Q: What surface of the target does this nanobody cover?

A: It covers a largely helical face of the bacterial addiction module toxin RelE, along with neighbouring strands and loops, where hydrophobic patches lie among charged side chains. All structures and binding effects here are computed, so experiments might show something different.

Q: Here are the sequences, each numbered sequentially rather than by an antibody scheme.

Target: MPSRRKTRVFKTSRFSRDAKKARISDVDLCEAIAQAMAGQADDLGGGVFKKRLNDNMHRSIVLAKGGRYWVYEYLFAKKDRDNIEPDELVAFRLLVKSYAGLTDLQIAQLVRAKHFVEICHDDTA

Starting nanobody: EVQLVESGGGVVQPGGSLRLSCAASGFTLSGQGLYWYRQAAGIERELIASIDDIGLTAYVDSVKGRFTISRDNSENTMYLQMNSLRAEDTGLYYCASERSRPLGSKSGDGFYWGQGTLVTVSS

Modelled complex:
């Protein structure tokens, strides 16, 4: 019997500030994650995804840990850049590896310290 | 003027240690992800270690357990402690920093990069 999957979505504190400035709501971010899980995102490999936001005016780099945890890491405006550089992509892939090594206790500590902000709390799928 | 300057490279025997420094000027490292890359002759530059703005670290398998990345935001400096050095660690070591990423600012062209510091591990 397959266990019920519990998707958890986080923003870094830096992403939270940038999203607020761009007026991108948590509702929008949660919808974007649902789309990414359905394959509606650019899969850059190694757990790194690029997702369009805010009517395609912005892009986000979202990191997926083990397919169940998603972390909004980096936000940029399309008018400022079209994509990330290859060296940045390699760095984001290493960050995914670091996040994959975090225990649930360590993640809870990051949330308590306000380094991660958990969103999509009502998404119980 | 934005600069990253690496120092601390040199010649060391296998099994030895070196500590690299990366000092930033013209911008602040605080709030940025920081990285060490290395480049052996004839090979593409490879990422070896990262530390994010809150101190979470990551390493590639070839250096894990031997190298330690750290940051000192008050000194605007990043470090790489390299222990148990091997001949295959020989190369040019670069530090890199994310750029400021506030929305509505000019696009970054990727990371800021240093010019590199040479590490030679030879018997």
């Amino acid at each position: 019997m397959p266990s019920r999957r519990k998707t958890r979505v986080f923003k870094t504190s830096r992403f939270s500030r940038d999203a607020k400035k761009a007026r991108i709501s948590d509702v929008d971010l949660c919808e974007a994650i649902a789309q990414a899980m359905a394959g509606q995102a650019d899969d850059l490999g190694g757990g790194v995804f690029k997702k369009r936001l805010n009517d395609n005016m912005h892009r986000s780099i979202v990191l997926a840990k083990g397919g169940r945890y998603w972390v909004y890491e980096y936000l940029f405006a399309k008018k400022d850049r079209d994509n990330i550089e290859p060296d940045e992509l390699v760095a984001f892939r290493l960050l995914v590896k670091s996040y994959a090594g975090l225990t649930d206790l360590q993640i809870a500590q990051l949330v308590r310290a306000k380094h991660f902000v958990e969103i999509c709390h009502d998404d119980t799928a | 003027e934005v600069q990253l300057v690496e120092s601390g490279g040199g010649v060391v025997q296998p099994g030895g240690s070196l500590r690299l420094s990366c000092a930033a000027s013209g911008f602040t490292l605080s709030g940025q992800g920081l990285y060490w890359y290395r480049q052996a002759a004839g090979i593409e530059r490879e990422l070896i270690a990262s530390i994010d703005d809150i101190g979470l670290t990551a390493y590639v398998d070839s250096v894990k357990g031997r190298f330690t990345i750290s940051r000192d935001n008050s000194e605007n400096t990043m470090y790489l402690q390299m222990n148990s050095l091997r001949a295959e660690d020989t190369g040019l070591y670069y530090c890199a920093s994310e750029r400021s990423r506030p929305l509505g600012s000019k696009s970054g062209d990727g990371f800021y990069w240093g010019q590199g510091t040479l590490v030679t591990v030879s018997s």

Consider P102G in CDR3, where the proline grazes target Asp18 and Lys21. Does it raise, lower, or preserve binding?

A: It raises predicted binding greatly, and this mutant becomes the incumbent, the design that further mutations build on. Gly102 only brushes target Asp18, Tyr74, Leu75 and Phe76. Next door, however, binder Arg101 gains a salt bridge to target Glu73 and packing against Arg14 and Phe92, although binder Tyr37 loses a hydrogen bond. Removing the rigid proline probably lets the loop settle better.

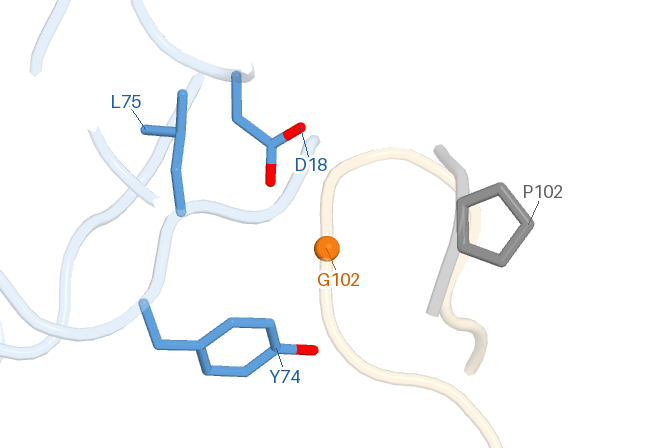
P102G beside target Asp18, Tyr74 and Leu75, with the old residue gray, the new one orange and the target's residues blue. Throughout, dashed lines are the polar contacts of just the one model drawn; some don't hold up in repeat predictions, and the text doesn't count them.

Q: Binder Arg101, then, touches target Arg14, Glu73 and Phe92, as well as Tyr74. How does R101W look for binding?

A: Poor; predicted binding deteriorates sharply. The pose shifts, and the tryptophan lies against a different target patch, including Asp18, Lys21 and Leu75, with a hydrogen bond to His58. The salt bridge is gone, and binder Leu103 loses target Asp18 and Lys21, suggesting that the bulky ring competes for its site.

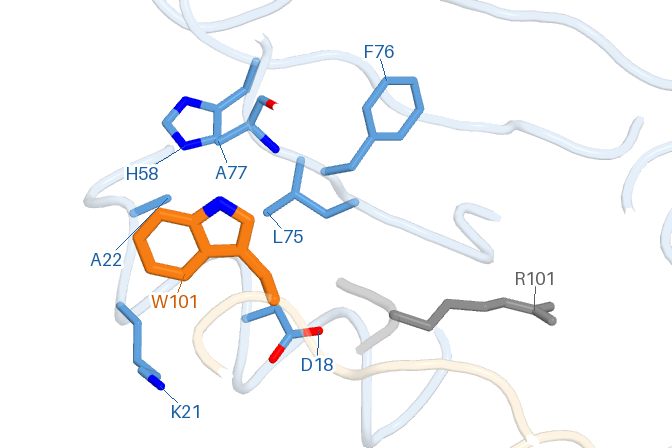
R101W with target Asp18, Lys21, His58 and Leu75.

Q: Leu103 in CDR3 rests against target Asp18, Lys21, Leu75 and Phe76. Comment on whether L103R favours or disfavours binding.

A: It strongly disfavours binding in the prediction. No reliable pose emerges, but a long, charged side chain plausibly suits this partly hydrophobic patch badly.

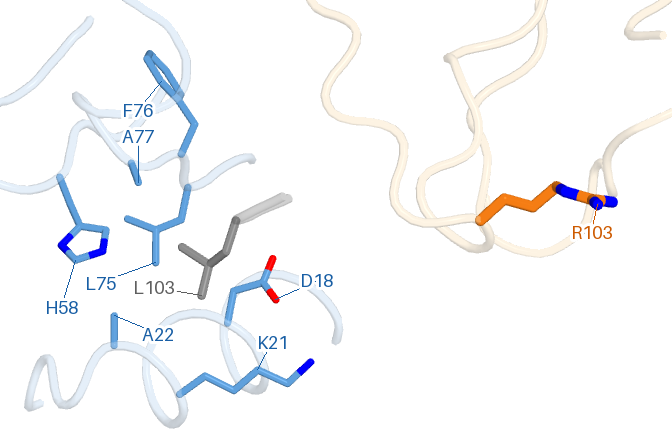
L103R overlaid on the earlier pose, near target Asp18, Lys21, Leu75 and Phe76.

Q: Consider G108P, at a CDR3 glycine whose backbone hydrogen-bonds to target Glu85. Does binding rise, fall, or hold?

A: It is predicted to fall steeply, and the mutant cannot be placed with confidence. Proline lacks an amide hydrogen and restricts the backbone, and either property could cost that bond.

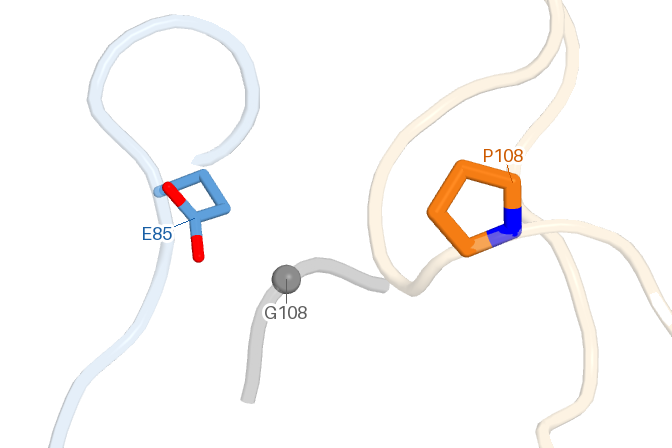
G108P overlaid on the earlier pose, near target Glu85.

Q: Ala58 in CDR2 sits against target Leu94 and Ser98. How does A58S look?

A: Poor; modelled binding is far weaker, with no dependable pose. The added hydroxyl may be costly to bury against a leucine without a hydrogen-bond partner.

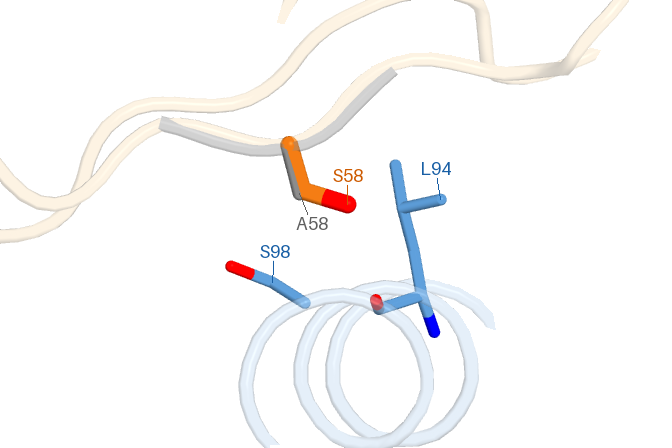
A58S overlaid on the earlier pose, near target Leu94 and Ser98.

Q: Gly104 in CDR3 makes only glancing contact with target Asp80. Does G104F favour or disfavour binding?

A: It heavily disfavours predicted binding, and the binder's placement becomes uncertain. The loop may need a bend that glycine permits, or may lack room for a ring.

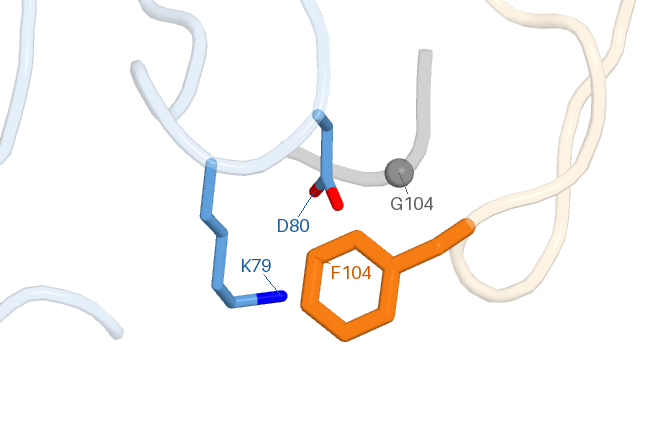
G104F overlaid on the earlier pose, near target Lys79 and Asp80.

Q: Consider A58Q, back at the alanine facing target Leu94 and Ser98. Does it raise, lower, or preserve binding?

A: It lowers computed binding greatly. The glutamine keeps target Leu94 and reaches Lys97 in place of Ser98. Taken with the serine mutant, this suggests that the helix prefers a small, nonpolar partner here.

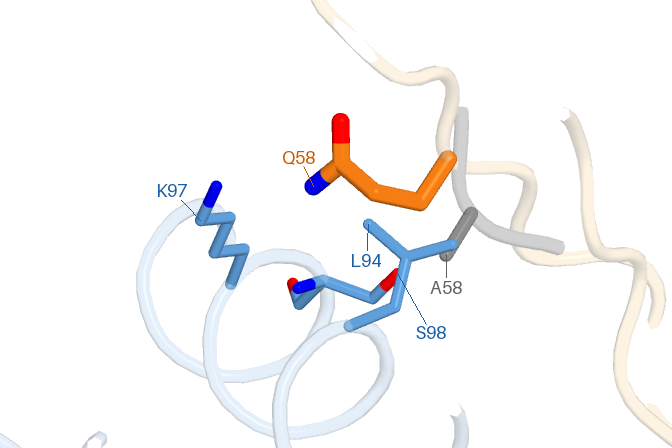
A58Q with target Leu94, Lys97 and Ser98.

Q: Leu56 in CDR2 leans on target Tyr99. How does L56V look for binding?

A: Poor; predicted binding deteriorates. Valine still touches that tyrosine, so the contacts offer no clear explanation. Its shorter, beta-branched shape may fill the space less well.

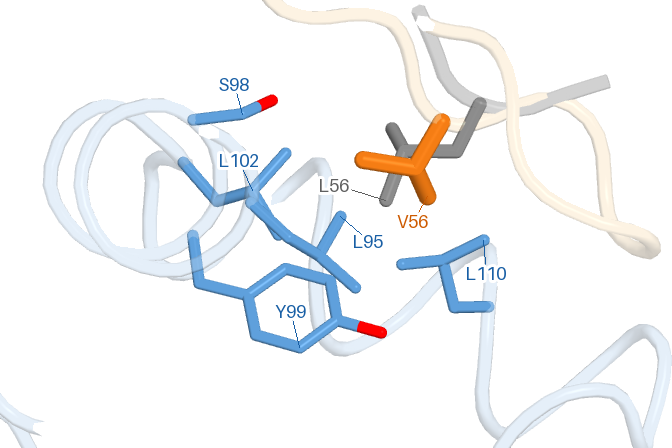
L56V with target Leu95, Tyr99 and Leu102.

Q: Binder Gly102 skims target Asp18, Tyr74, Leu75 and Phe76. Comment on whether G102Y favours or disfavours binding.

A: It disfavours modelled binding. The tyrosine packs against target Asp18 and Leu75 and hydrogen-bonds to His58, but binder Arg101, Leu103 and Ser105 lose their interactions with target Phe92, Phe76 and Tyr74, respectively. Glycine probably beats both tyrosine and proline by letting its neighbours fit.

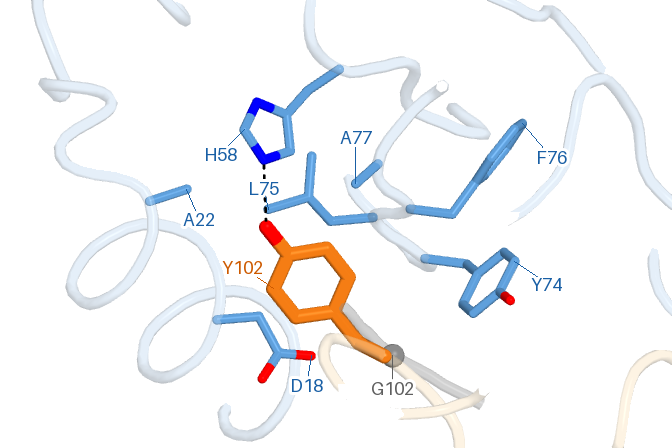
G102Y with target Asp18, His58 and Leu75.

Q: Consider L103T, at the leucine covering target Asp18, Lys21, Leu75 and Phe76. Does binding rise, fall, or hold?

A: Predicted binding falls sharply, leaving no trustworthy pose. Since both threonine and arginine fare badly, the site seems to need leucine's hydrophobic bulk.

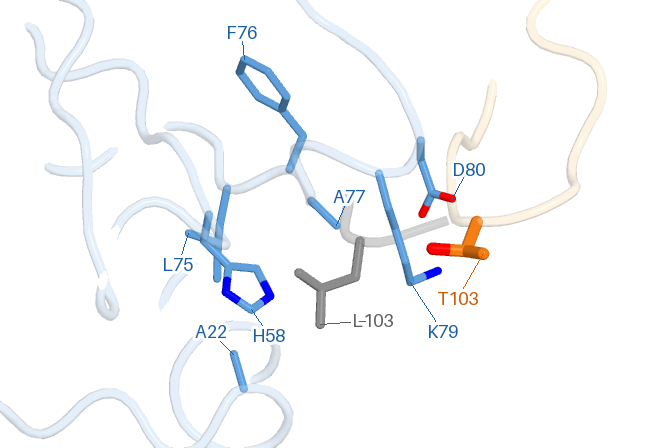
L103T overlaid on the earlier pose, near target Ala22, His58, Leu75 and Phe76.

Q: Lys106 in CDR3 lightly touches target Asp80 and Arg81. How does K106E look?

A: Poor; binding is expected to be far weaker. Without a convincing pose the cause is uncertain, but the reversed charge may be repelled by target Asp80.

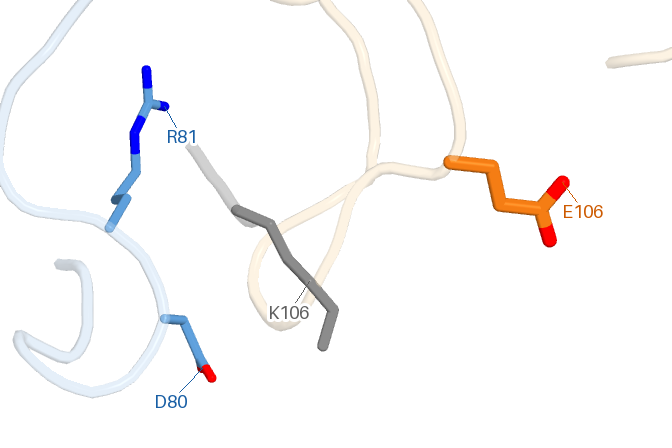
K106E overlaid on the earlier pose, near target Asp80 and Arg81.

Q: Ile54 in CDR2 lies against target His115. Does I54Q favour or disfavour binding?

A: It strongly disfavours predicted binding. Glutamine keeps that contact, and binder Asp53 gains a salt bridge to target Arg17. However, binder Arg101 loses target Glu73 and Phe92, and binder Ser105 loses its hydrogen bond. A polar residue here may alter how the binder sits, with effects reaching CDR3.

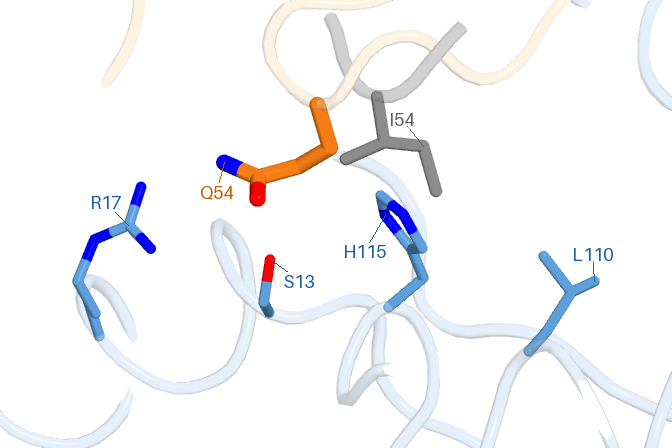
I54Q with target Arg17, Leu110 and His115.

Q: Consider S105D, where the CDR3 serine hydrogen-bonds to target Tyr74. Does it raise, lower, or preserve binding?

A: It lowers computed binding greatly, and no pose is well supported. A carboxylate may be hard to accommodate beside the target's aromatic strand residues.

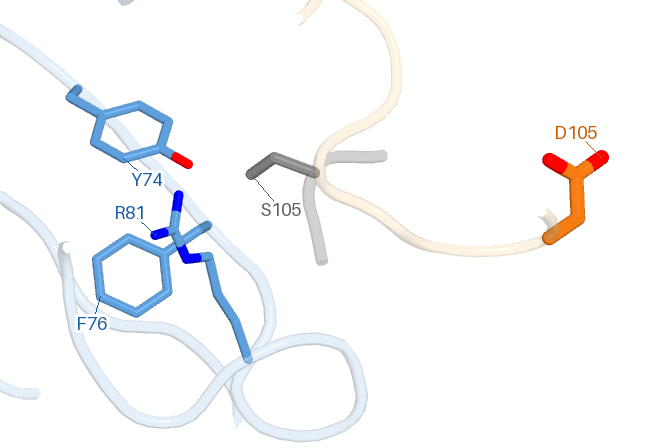
S105D overlaid on the earlier pose, near target Tyr74, Phe76 and Arg81.

Q: Asp52 in CDR2 sits near target Glu73, which is also negative. How does D52S look for binding?

A: Promising: predicted binding improves, making P102G/D52S the incumbent. Ser52 just grazes target Leu95, binder Asp53 now packs against target Arg14, and binder Tyr37 regains its hydrogen bond to the backbone of target Asp87. Binder Thr57 loses a backbone hydrogen bond and binder Arg101 its salt bridge, but relief of charge repulsion plausibly outweighs the losses.

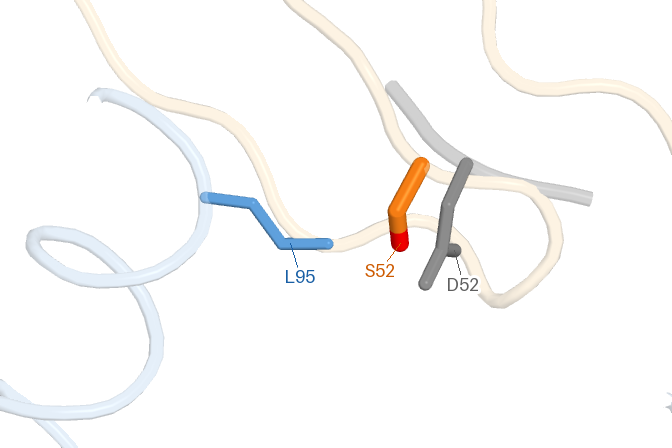
D52S with target Leu95.

Q: Asp109 in CDR3 forms a salt bridge with target Arg81 while lying near target Glu85. Comment on whether D109S favours or disfavours binding.

A: It strongly disfavours modelled binding. Serine scarcely reaches target Arg81, and despite some new packing elsewhere, binder Gly31 and Asp53 lose their hold on target Arg14. The bridge to Arg81 apparently matters more than any repulsion from Glu85.

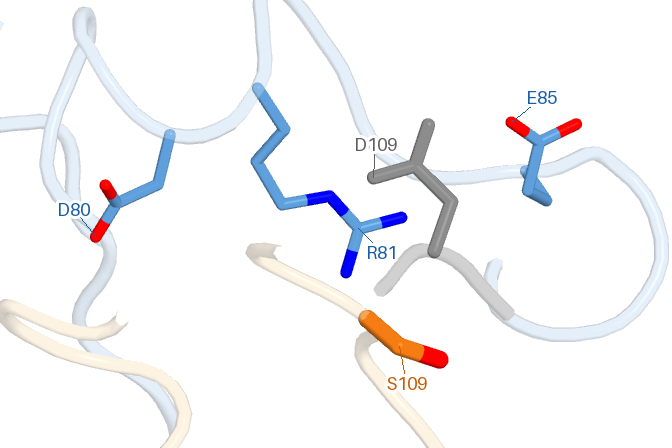
D109S with target Asp80, Arg81 and Glu85.

Q: Consider S105H. In the present incumbent, this serine only brushes target Asp80. Does the mutation raise, lower, or preserve binding?

A: It roughly preserves predicted binding, so the incumbent stays. Histidine makes the same faint contact, and binder Arg101 regains target Phe92. Aspartate's problem may therefore be charge rather than size, though that mutant lacks D52S.

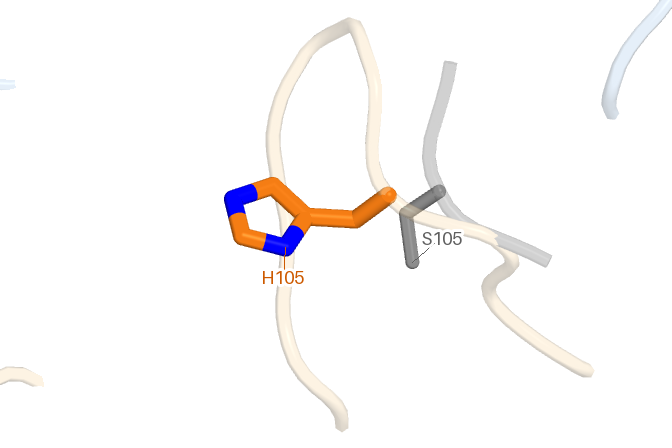
S105H, with no target residue close enough to be drawn.

Q: Which design ranks highest overall?

A: P102G/D52S, which has a confidently modelled interface and is predicted to bind far better than the starting nanobody.

Its sequence: EVQLVESGGGVVQPGGSLRLSCAASGFTLSGQGLYWYRQAAGIERELIASISDIGLTAYVDSVKGRFTISRDNSENTMYLQMNSLRAEDTGLYYCASERSRGLGSKSGDGFYWGQGTLVTVSS

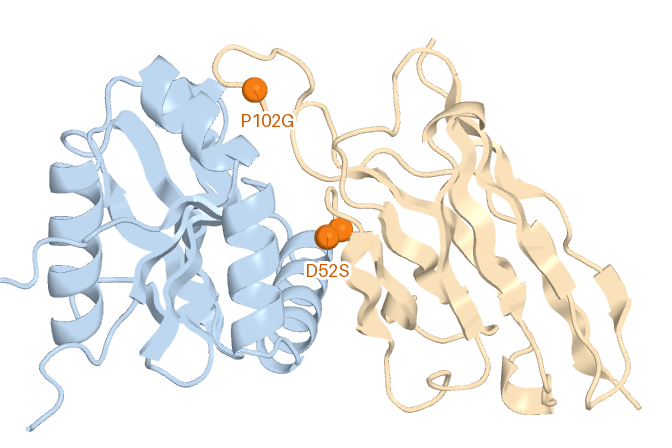
The whole complex, with the target pale blue, the binder pale orange and the P102G/D52S positions as orange spheres.

Q: What does this target want from a binder?

A: In CDR3, the predictions favour hydrophobic Leu103 against target Leu75 and Phe76, Arg101 against target Tyr74, and acidic Asp109 paired with target Arg81. They also favour glycines at binder positions 102, 104 and 108, probably to let the loop take its shape.

In CDR2, they favour nonpolar Ile54, Leu56 and small Ala58 against target His115, Tyr99 and Leu94, respectively, with neutral serine at position 52.

Other modelled contacts go untested by mutation. Binder Asp53 and Glu98 pair with target Arg14, while binder Tyr35, Tyr37, Arg45, Leu47, Phe111 and Trp113 cover the target helix from Asp87 to Leu94.

The predictions argue against proline or bulky rings in place of those glycines, tryptophan at binder position 101, a shorter side chain at 56, polar replacements at 54, 58 or 103, and negative charge at 52, 105 or 106.